# Changing a minibinder against an SsuA/THI5-like domain-containing protein

The target is an SsuA/THI5-like domain-containing protein from Dikarya: MQSRSLVLASLVACAQALDTVQYGAFLATATYSVANQLGFFTENGLNVVYNQVPNSTAAFASILNGQYDILTATVDNALNYRFNQNQNVTVIGQLDQGPDLVLASIPSITSIDQLKGKPIIVDSPLSGYAYLLQDVLATHGLTLANNDYYFMTVGGTPQRFSALVHEALPNGTAVYATILTYPFTVEGQALAPGQAPNILARISDVVAPVTSSAFTIRQSSLSNKAENALLTRFMASMYAANKFLLNPKFKPCSIQALVKQLGVSEAVAAQEYASATNLLSGEVSPPLNDFSVSSKGIMNDVNIRKQFGGFSVPATFDFAAALVPGVGKLIDYSVKNAAIAQYKKHPLTGNCTLSCKLRR

The starting minibinder is: MTEEEKEELAKILIKILKILLKILEELVESGDKSKETREKIRSIIAIQQDLFIELIQVVNDKNYGEAKEVLEKWLDAQRAFKRS

Modelled complex:
Amino acid sequence: MQSRSLVLASLVACAQALDTVQYGAFLATATYSVANQLGFFTENGLNVVYNQVPNSTAAFASILNGQYDILTATVDNALNYRFNQNQNVTVIGQLDQGPDLVLASIPSITSIDQLKGKPIIVDSPLSGYAYLLQDVLATHGLTLANNDYYFMTVGGTPQRFSALVHEALPNGTAVYATILTYPFTVEGQALAPGQAPNILARISDVVAPVTSSAFTIRQSSLSNKAENALLTRFMASMYAANKFLLNPKFKPCSIQALVKQLGVSEAVAAQEYASATNLLSGEVSPPLNDFSVSSKGIMNDVNIRKQFGGFSVPATFDFAAALVPGVGKLIDYSVKNAAIAQYKKHPLTGNCTLSCKLRR
Amino acid sequence: MTEEEKEELAKILIKILKILLKILEELVESGDKSKETREKIRSIIAIQQDLFIELIQVVNDKNYGEAKEVLEKWLDAQRAFKRS
């Protein structure tokens, strides 16, 4: 017969078993929203602290200086830091393909041609989103080289969405256009007529596939036993949450997790769910959702940045060889592969006790 | 579901997806831009997405290569449709 002291000690030990992960992200993705709201992190012994990043420069400084354990940012930002700045960042998996990634404008601008001579707000002119904007605008004959527009640094997508809706920065500077992604693309379309931003272009109509959000770490974490184990558990929870998100059996639970995480209506969350689960452009890592980086997608990212002069390496630099996953390479799958193996041995189920209609 | 049942379901899903992919590719290649044909294409794509999501849940090492090939061709057909 076990004593009450042993039972109480077990309950206390369980409650104190959470290891902290400092997670940097530009926005709460659908996979993260499921993982956080439905208990996939705590089921795997993790306390994940969500750090809203202000811009790509600050985000990469924080991953390199140890403030973040893991960052989701575009793979293009990692390309810039690895190949232009010789910083030892590592991409350990692809999360998404740019769901609802659009060039959006204030309502009075109805065509890309009207952006000539205007500022376009970004988180950084060196960011992957800024290069995607250059690619889209060039298809309409607008280039930075001809001074047809210019970038104005504002911040991450939440700040840029607020500025776009208000048509101004907090200081009153006029705002005309920016790049948006879910959930803000859908939230903007839900605004009243006359306030809703125009979608001037969808990135996936101009270039597809793209590798967009990718899991990025310090390369040194791979050889640090404690950090590697922590990241493996984080990736296992994200993998489990992503499988849950993509499983139509759990659609009502996933939608409710989005409502809770983002504070949006159920109608908006359902649209965000559809965007996130879209196999062409959503939170599905081609080909079969194992967090692999799309070779075609990352090469499109490389070619866009290269086309607009965004690399300092020689013109003969072999990106195809440099992007082969492996030890010391930009892409290293050892953590995600260990995470998937961990999941297969000990599947995470989450806590689908939210008001899921299919279960009643 | 047993592993044997998952493998059988994956075989069925791949077969159905291949048939639908051939139809989709023919419609996209036809160049018919009528509202009726474009709506039919979107409907087929939506059905296939649901089936691929089910396939992802049950795919194993034995059928991975075939599933990957069909999925990649389907994504290419969608990209061709978007550009048309």

Every structure and binding outcome here is a computational prediction rather than a measurement.

## I56Q + Q57F + K68E

Binder I56 only grazes target K243, L279, L288 and N289, while binder Q57 and K68 rest against target N247 and P287, respectively. How does I56Q + Q57F + K68E look for binding?

Very poor: predicted binding deteriorates sharply. No reliable bound structure emerges, and no single change can be blamed. The starting design remains the parent, the best design so far.

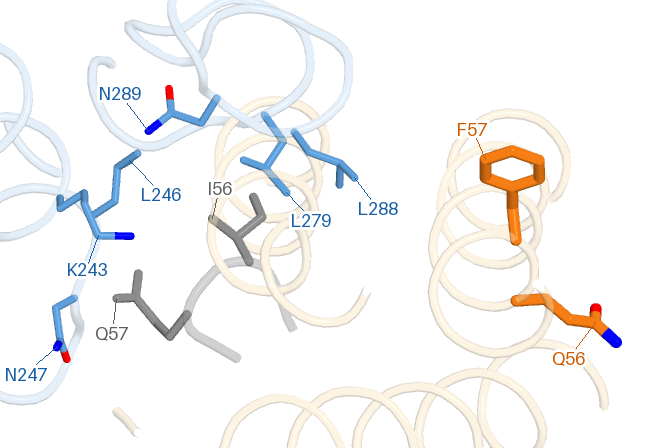
Q57F and I56Q are overlaid on the parent's pose near target N247, L279 and L288, with old side chains gray, new ones orange and target residues blue. These views use one predicted model apiece and draw its polar contacts as dashes; the description keeps to bonds found in a majority of the models.

## Q49H

Binder Q49, in helix 2, lies against target L279. What is Q49H likely to do to binding?

It is predicted to enhance it. Histidine keeps the contact and adds a hydrogen bond to the backbone of target L279, which probably anchors helix 2 on this loop. This design becomes the parent.

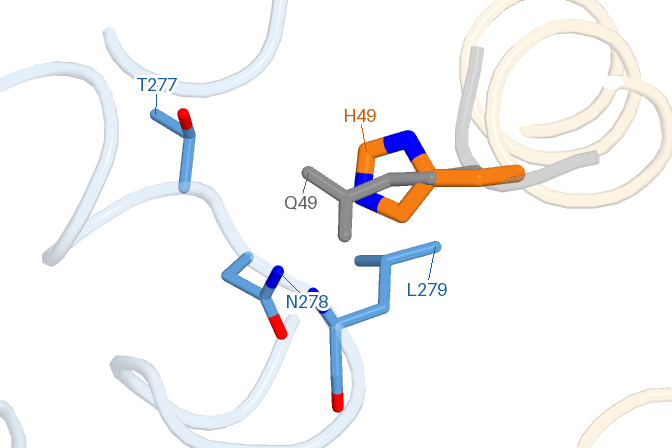
Q49H is shown beside target T277, N278 and L279.

## K68E + E72S + R79L

In helix 3 of the new parent, K68 forms a salt bridge with target D290, and E72 has no lasting partner. Binder R79 hydrogen-bonds to target Q97 and touches P209 and L280. Could you say whether K68E + E72S + R79L is favourable?

No, it is predicted to be strongly unfavourable, and the parent stays. The binder has no dependable placement. Losing the two polar interactions may matter, but this step cannot separate the changes.

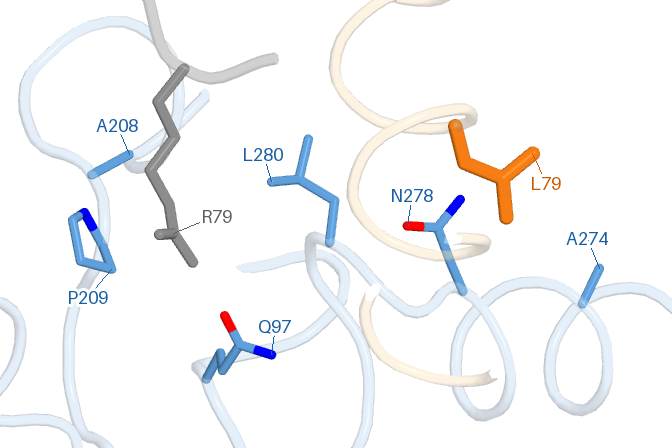
R79L is overlaid on the parent's pose near target Q97, P209 and L280.

## K68E

With binder K68 paired to target D290, how does K68E alone look?

Very poor: modelled binding falls steeply, with no convincing complex, and the change is dropped. Glutamate probably turns attraction to target D290 into repulsion. That could suffice to explain both earlier steps containing K68E, though it does not clear their other changes.

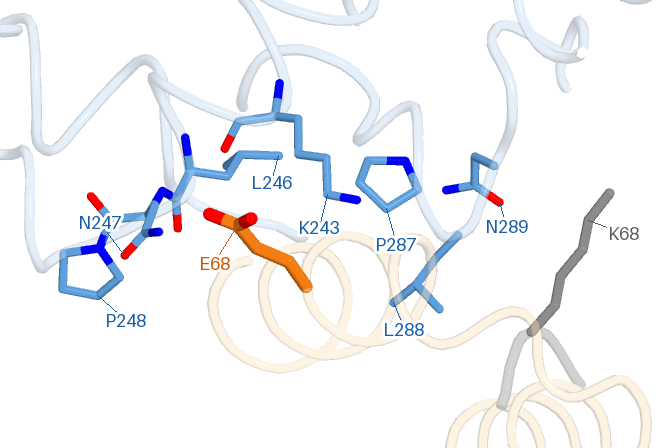
K68E is overlaid on the parent's pose near target P287, L288 and N289.

## Q57S + L71R + D76E

Binder Q57 hydrogen-bonds to target N247 and the L246 backbone. In helix 3, binder L71 touches target L288, and binder D76 pairs with target K296. What is Q57S + L71R + D76E likely to do?

It is expected to diminish binding greatly, so the parent stands. Without a trustworthy structure, the reasons are tentative: serine may be too short for those hydrogen bonds, and arginine brings charge to a hydrophobic contact.

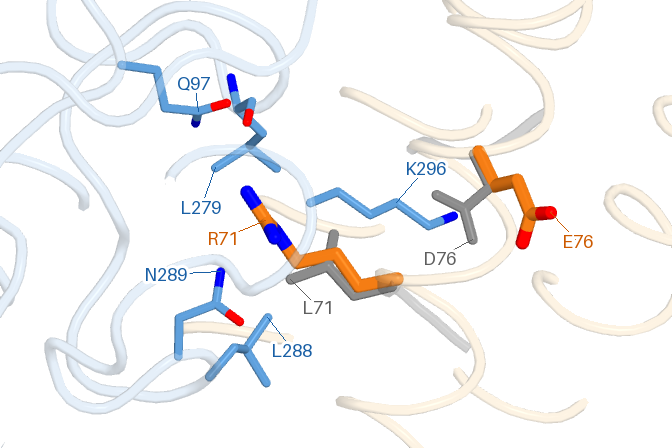
L71R and D76E are overlaid on the parent's pose near target L288 and K296.

## I53W

Binder I53, in helix 2, nestles against target P248 and L279. Is I53W a favourable change?

No, predicted binding is weaker, and the change is not kept. Tryptophan touches target L246 and T277 instead. Binder I56 and Y64 gain contacts with target L246 and D290, respectively, but target L279 loses its hydrogen bond with binder H49 and its contact with binder F52. The bulky ring seems to shift helix 2 off its anchor.

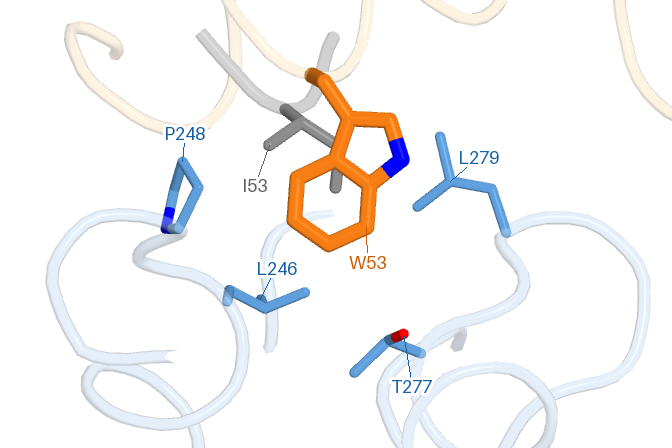
I53W is shown among target L246, P248, T277 and L279.

## I53A

How does I53A look, with a small side chain replacing the isoleucine that touches target P248 and L279?

Very poor: computed binding deteriorates greatly, leaving no credible bound arrangement. Alanine probably cannot fill the space. With both a larger and a smaller residue faring worse, fit appears to matter here, and isoleucine stays.

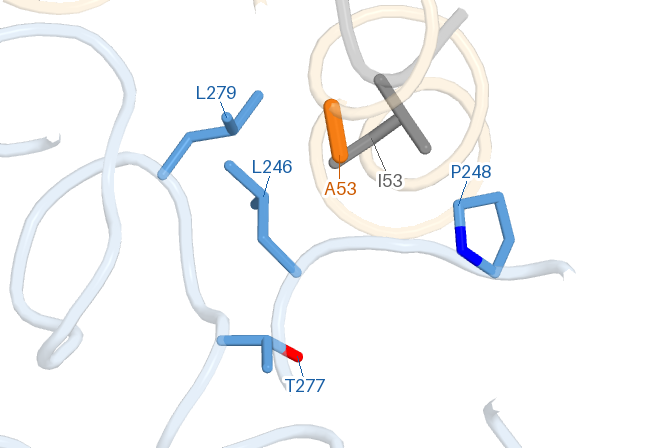
I53A is shown among target L246, P248, T277 and L279.

## K68L + D76E + R83E

Binder K68 and D76 form salt bridges with target D290 and K296, while binder R83, late in helix 3, has no consistent contact. What is K68L + D76E + R83E likely to do?

It is predicted to weaken binding severely and is set aside. The binder's position becomes uncertain. Leucine cannot keep the first bridge, and the longer glutamate may disturb the second, but neither effect is isolated.

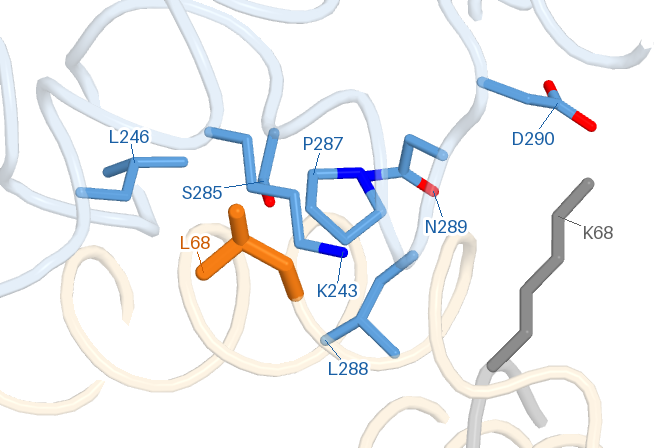
K68L is overlaid on the parent's pose near target P287, L288 and D290.

## I56K + V59I + E72Q

Binder I56 meets target P287 and L288, binder loop residue V59 also meets that leucine, and binder E72 has no regular partner. Would I56K + V59I + E72Q be favourable?

No, the prediction is strongly unfavourable, and the parent is retained. No clear complex emerges. Placing lysine's charge against a nonpolar patch is a plausible cause, though the other changes may contribute.

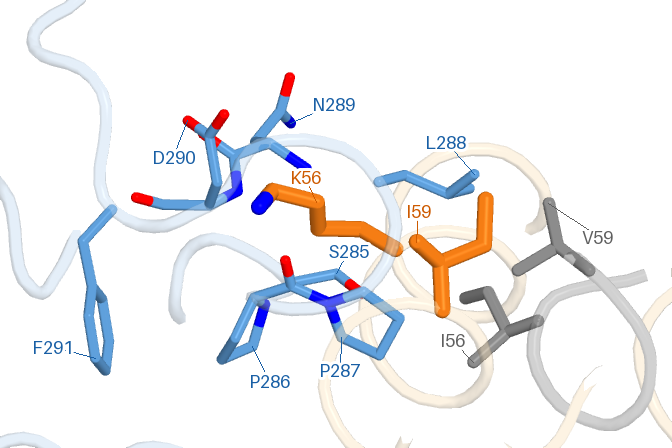
I56K and V59I are overlaid on the parent's pose near target P287 and L288.

## H49Y

Binder H49 touches target L279 and hydrogen-bonds to its backbone. How does H49Y look for binding?

Very poor: predicted binding drops sharply, with no reliable placement, so histidine stays. Tyrosine is longer and probably cannot reproduce the hydrogen bond's geometry.

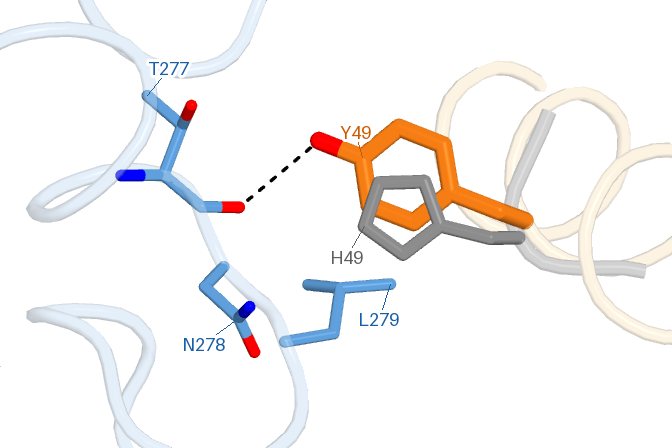
H49Y is shown beside target T277, N278 and L279.

## H49Q + Q57D + Y64K

Binder H49 hydrogen-bonds to target L279, and binder Q57 to target L246 and N247. Binder Y64, in helix 3, lies on target P287 and L288 and bonds to their backbone. What is H49Q + Q57D + Y64K likely to do?

It is expected to diminish binding greatly and is discarded. Binder Q49 still touches target L279, binder K64 touches target L288, and binder D57 forms a salt bridge with target K243. Contacts elsewhere are gained with target N289 and A208, but binder I53, D61 and L71 lose target P248, K344 and L288, respectively. The gains apparently cannot offset these losses and the missing hydrogen bonds.

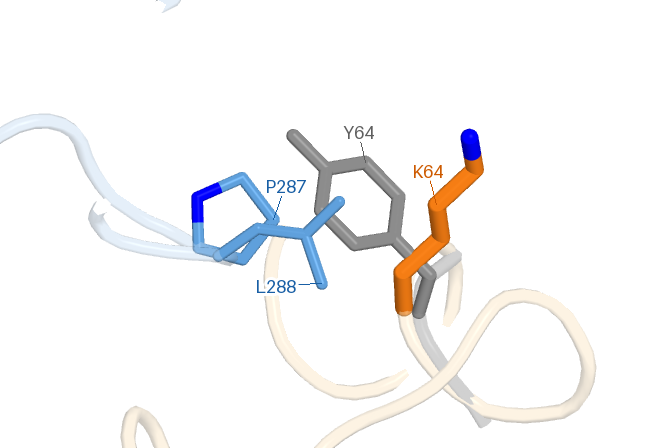
Y64K is shown near target P287 and L288, with the parent overlaid on the new pose.

## Y64K + K68Q + R79Y

Binder Y64 holds target P287 and L288, binder K68 pairs with target D290, and binder R79 meets target Q97, P209 and L280. Could you say whether Y64K + K68Q + R79Y is favourable?

Yes, it is predicted to be favourable, and all three changes enter the parent. Binder K64 and Q68 touch target P287, while binder Y79 hydrogen-bonds to the backbone of target V206. These contacts do not clearly explain the gain, and no change earns sole credit. Position 68 can do without its salt bridge here, perhaps because glutamine is neutral and binder K64 keeps a positive charge nearby.

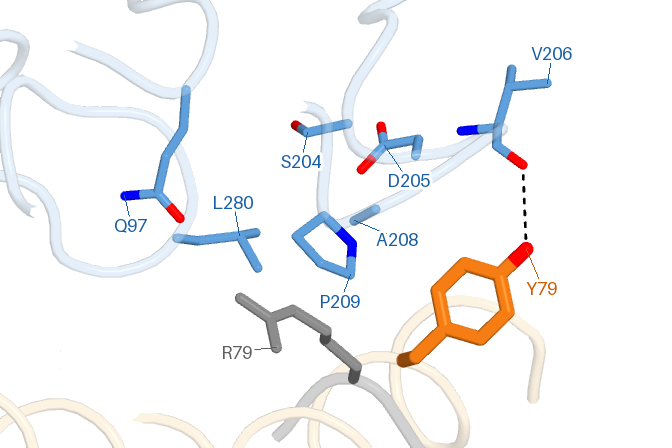
R79Y is shown near target Q97, V206, P209 and L280.

## K40I + V70I + K73R

Binder K40 in helix 2 and V70 and K73 in helix 3 make no sustained contact with the target. How does K40I + V70I + K73R look?

Promising: predicted binding improves, and the changes are kept. The new residues also lack steady contacts. However, binder Q78 now touches target L280, and binder Y79 trades its hydrogen bond for contact with target P209 and L280. The effect may be indirect, through helix stability or positioning.

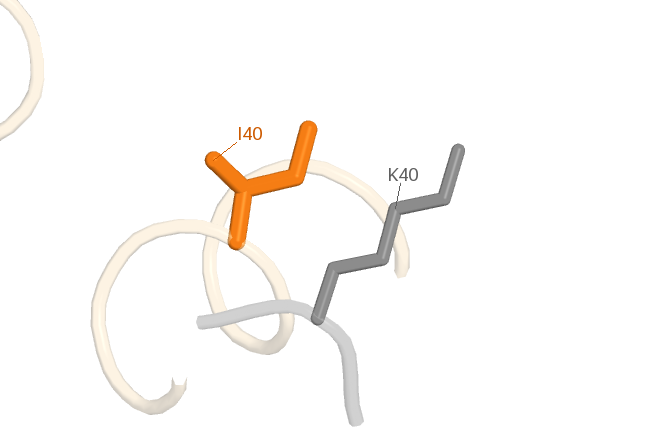
K40I is shown with no target residue near enough to draw.

## What does this target want from a binder?

The best design, predicted to bind far better than the start, carries K40I + Q49H + Y64K + K68Q + V70I + K73R + R79Y: MTEEEKEELAKILIKILKILLKILEELVESGDKSKETREIIRSIIAIQHDLFIELIQVVNDKNKGEAQEILERWLDAQYAFKRS

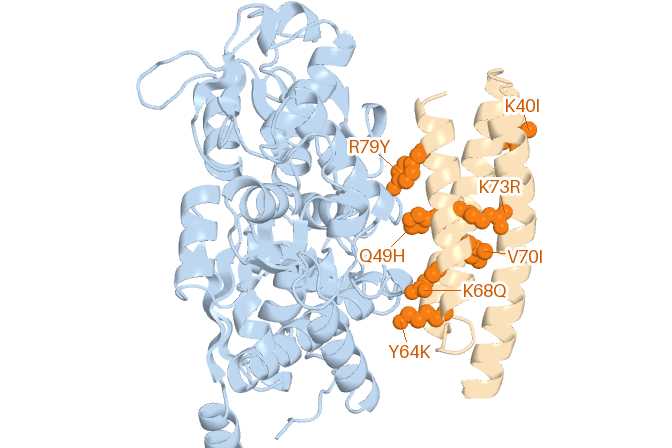
The final complex shows the target in pale blue and the binder in pale orange, with side chains that differ from the start as orange spheres.

The predictions favour hydrophobic cover for the leucines in the target's loops. Binder F52, I53 and W74 meet target L279; binder I56, V59, A67 and L71 meet target L288; and binder L75 and Y79 meet target L280.

They also favour polar side chains that reach the target's backbone. Binder H49 at target L279 has the clearest support, while binder Q57, Q68 and R83 bond to target L246, L288 and V206, respectively. Complementary charges complete the final model, pairing binder D61, K64, D76 and K82 with target K344, D290, K296 and D205.

In the binder, the predictions disfavour glutamate at 68, tyrosine at 49, and a much larger or smaller residue at 53. Positive charges at 56 and 71 also look risky, though they appear only alongside other changes.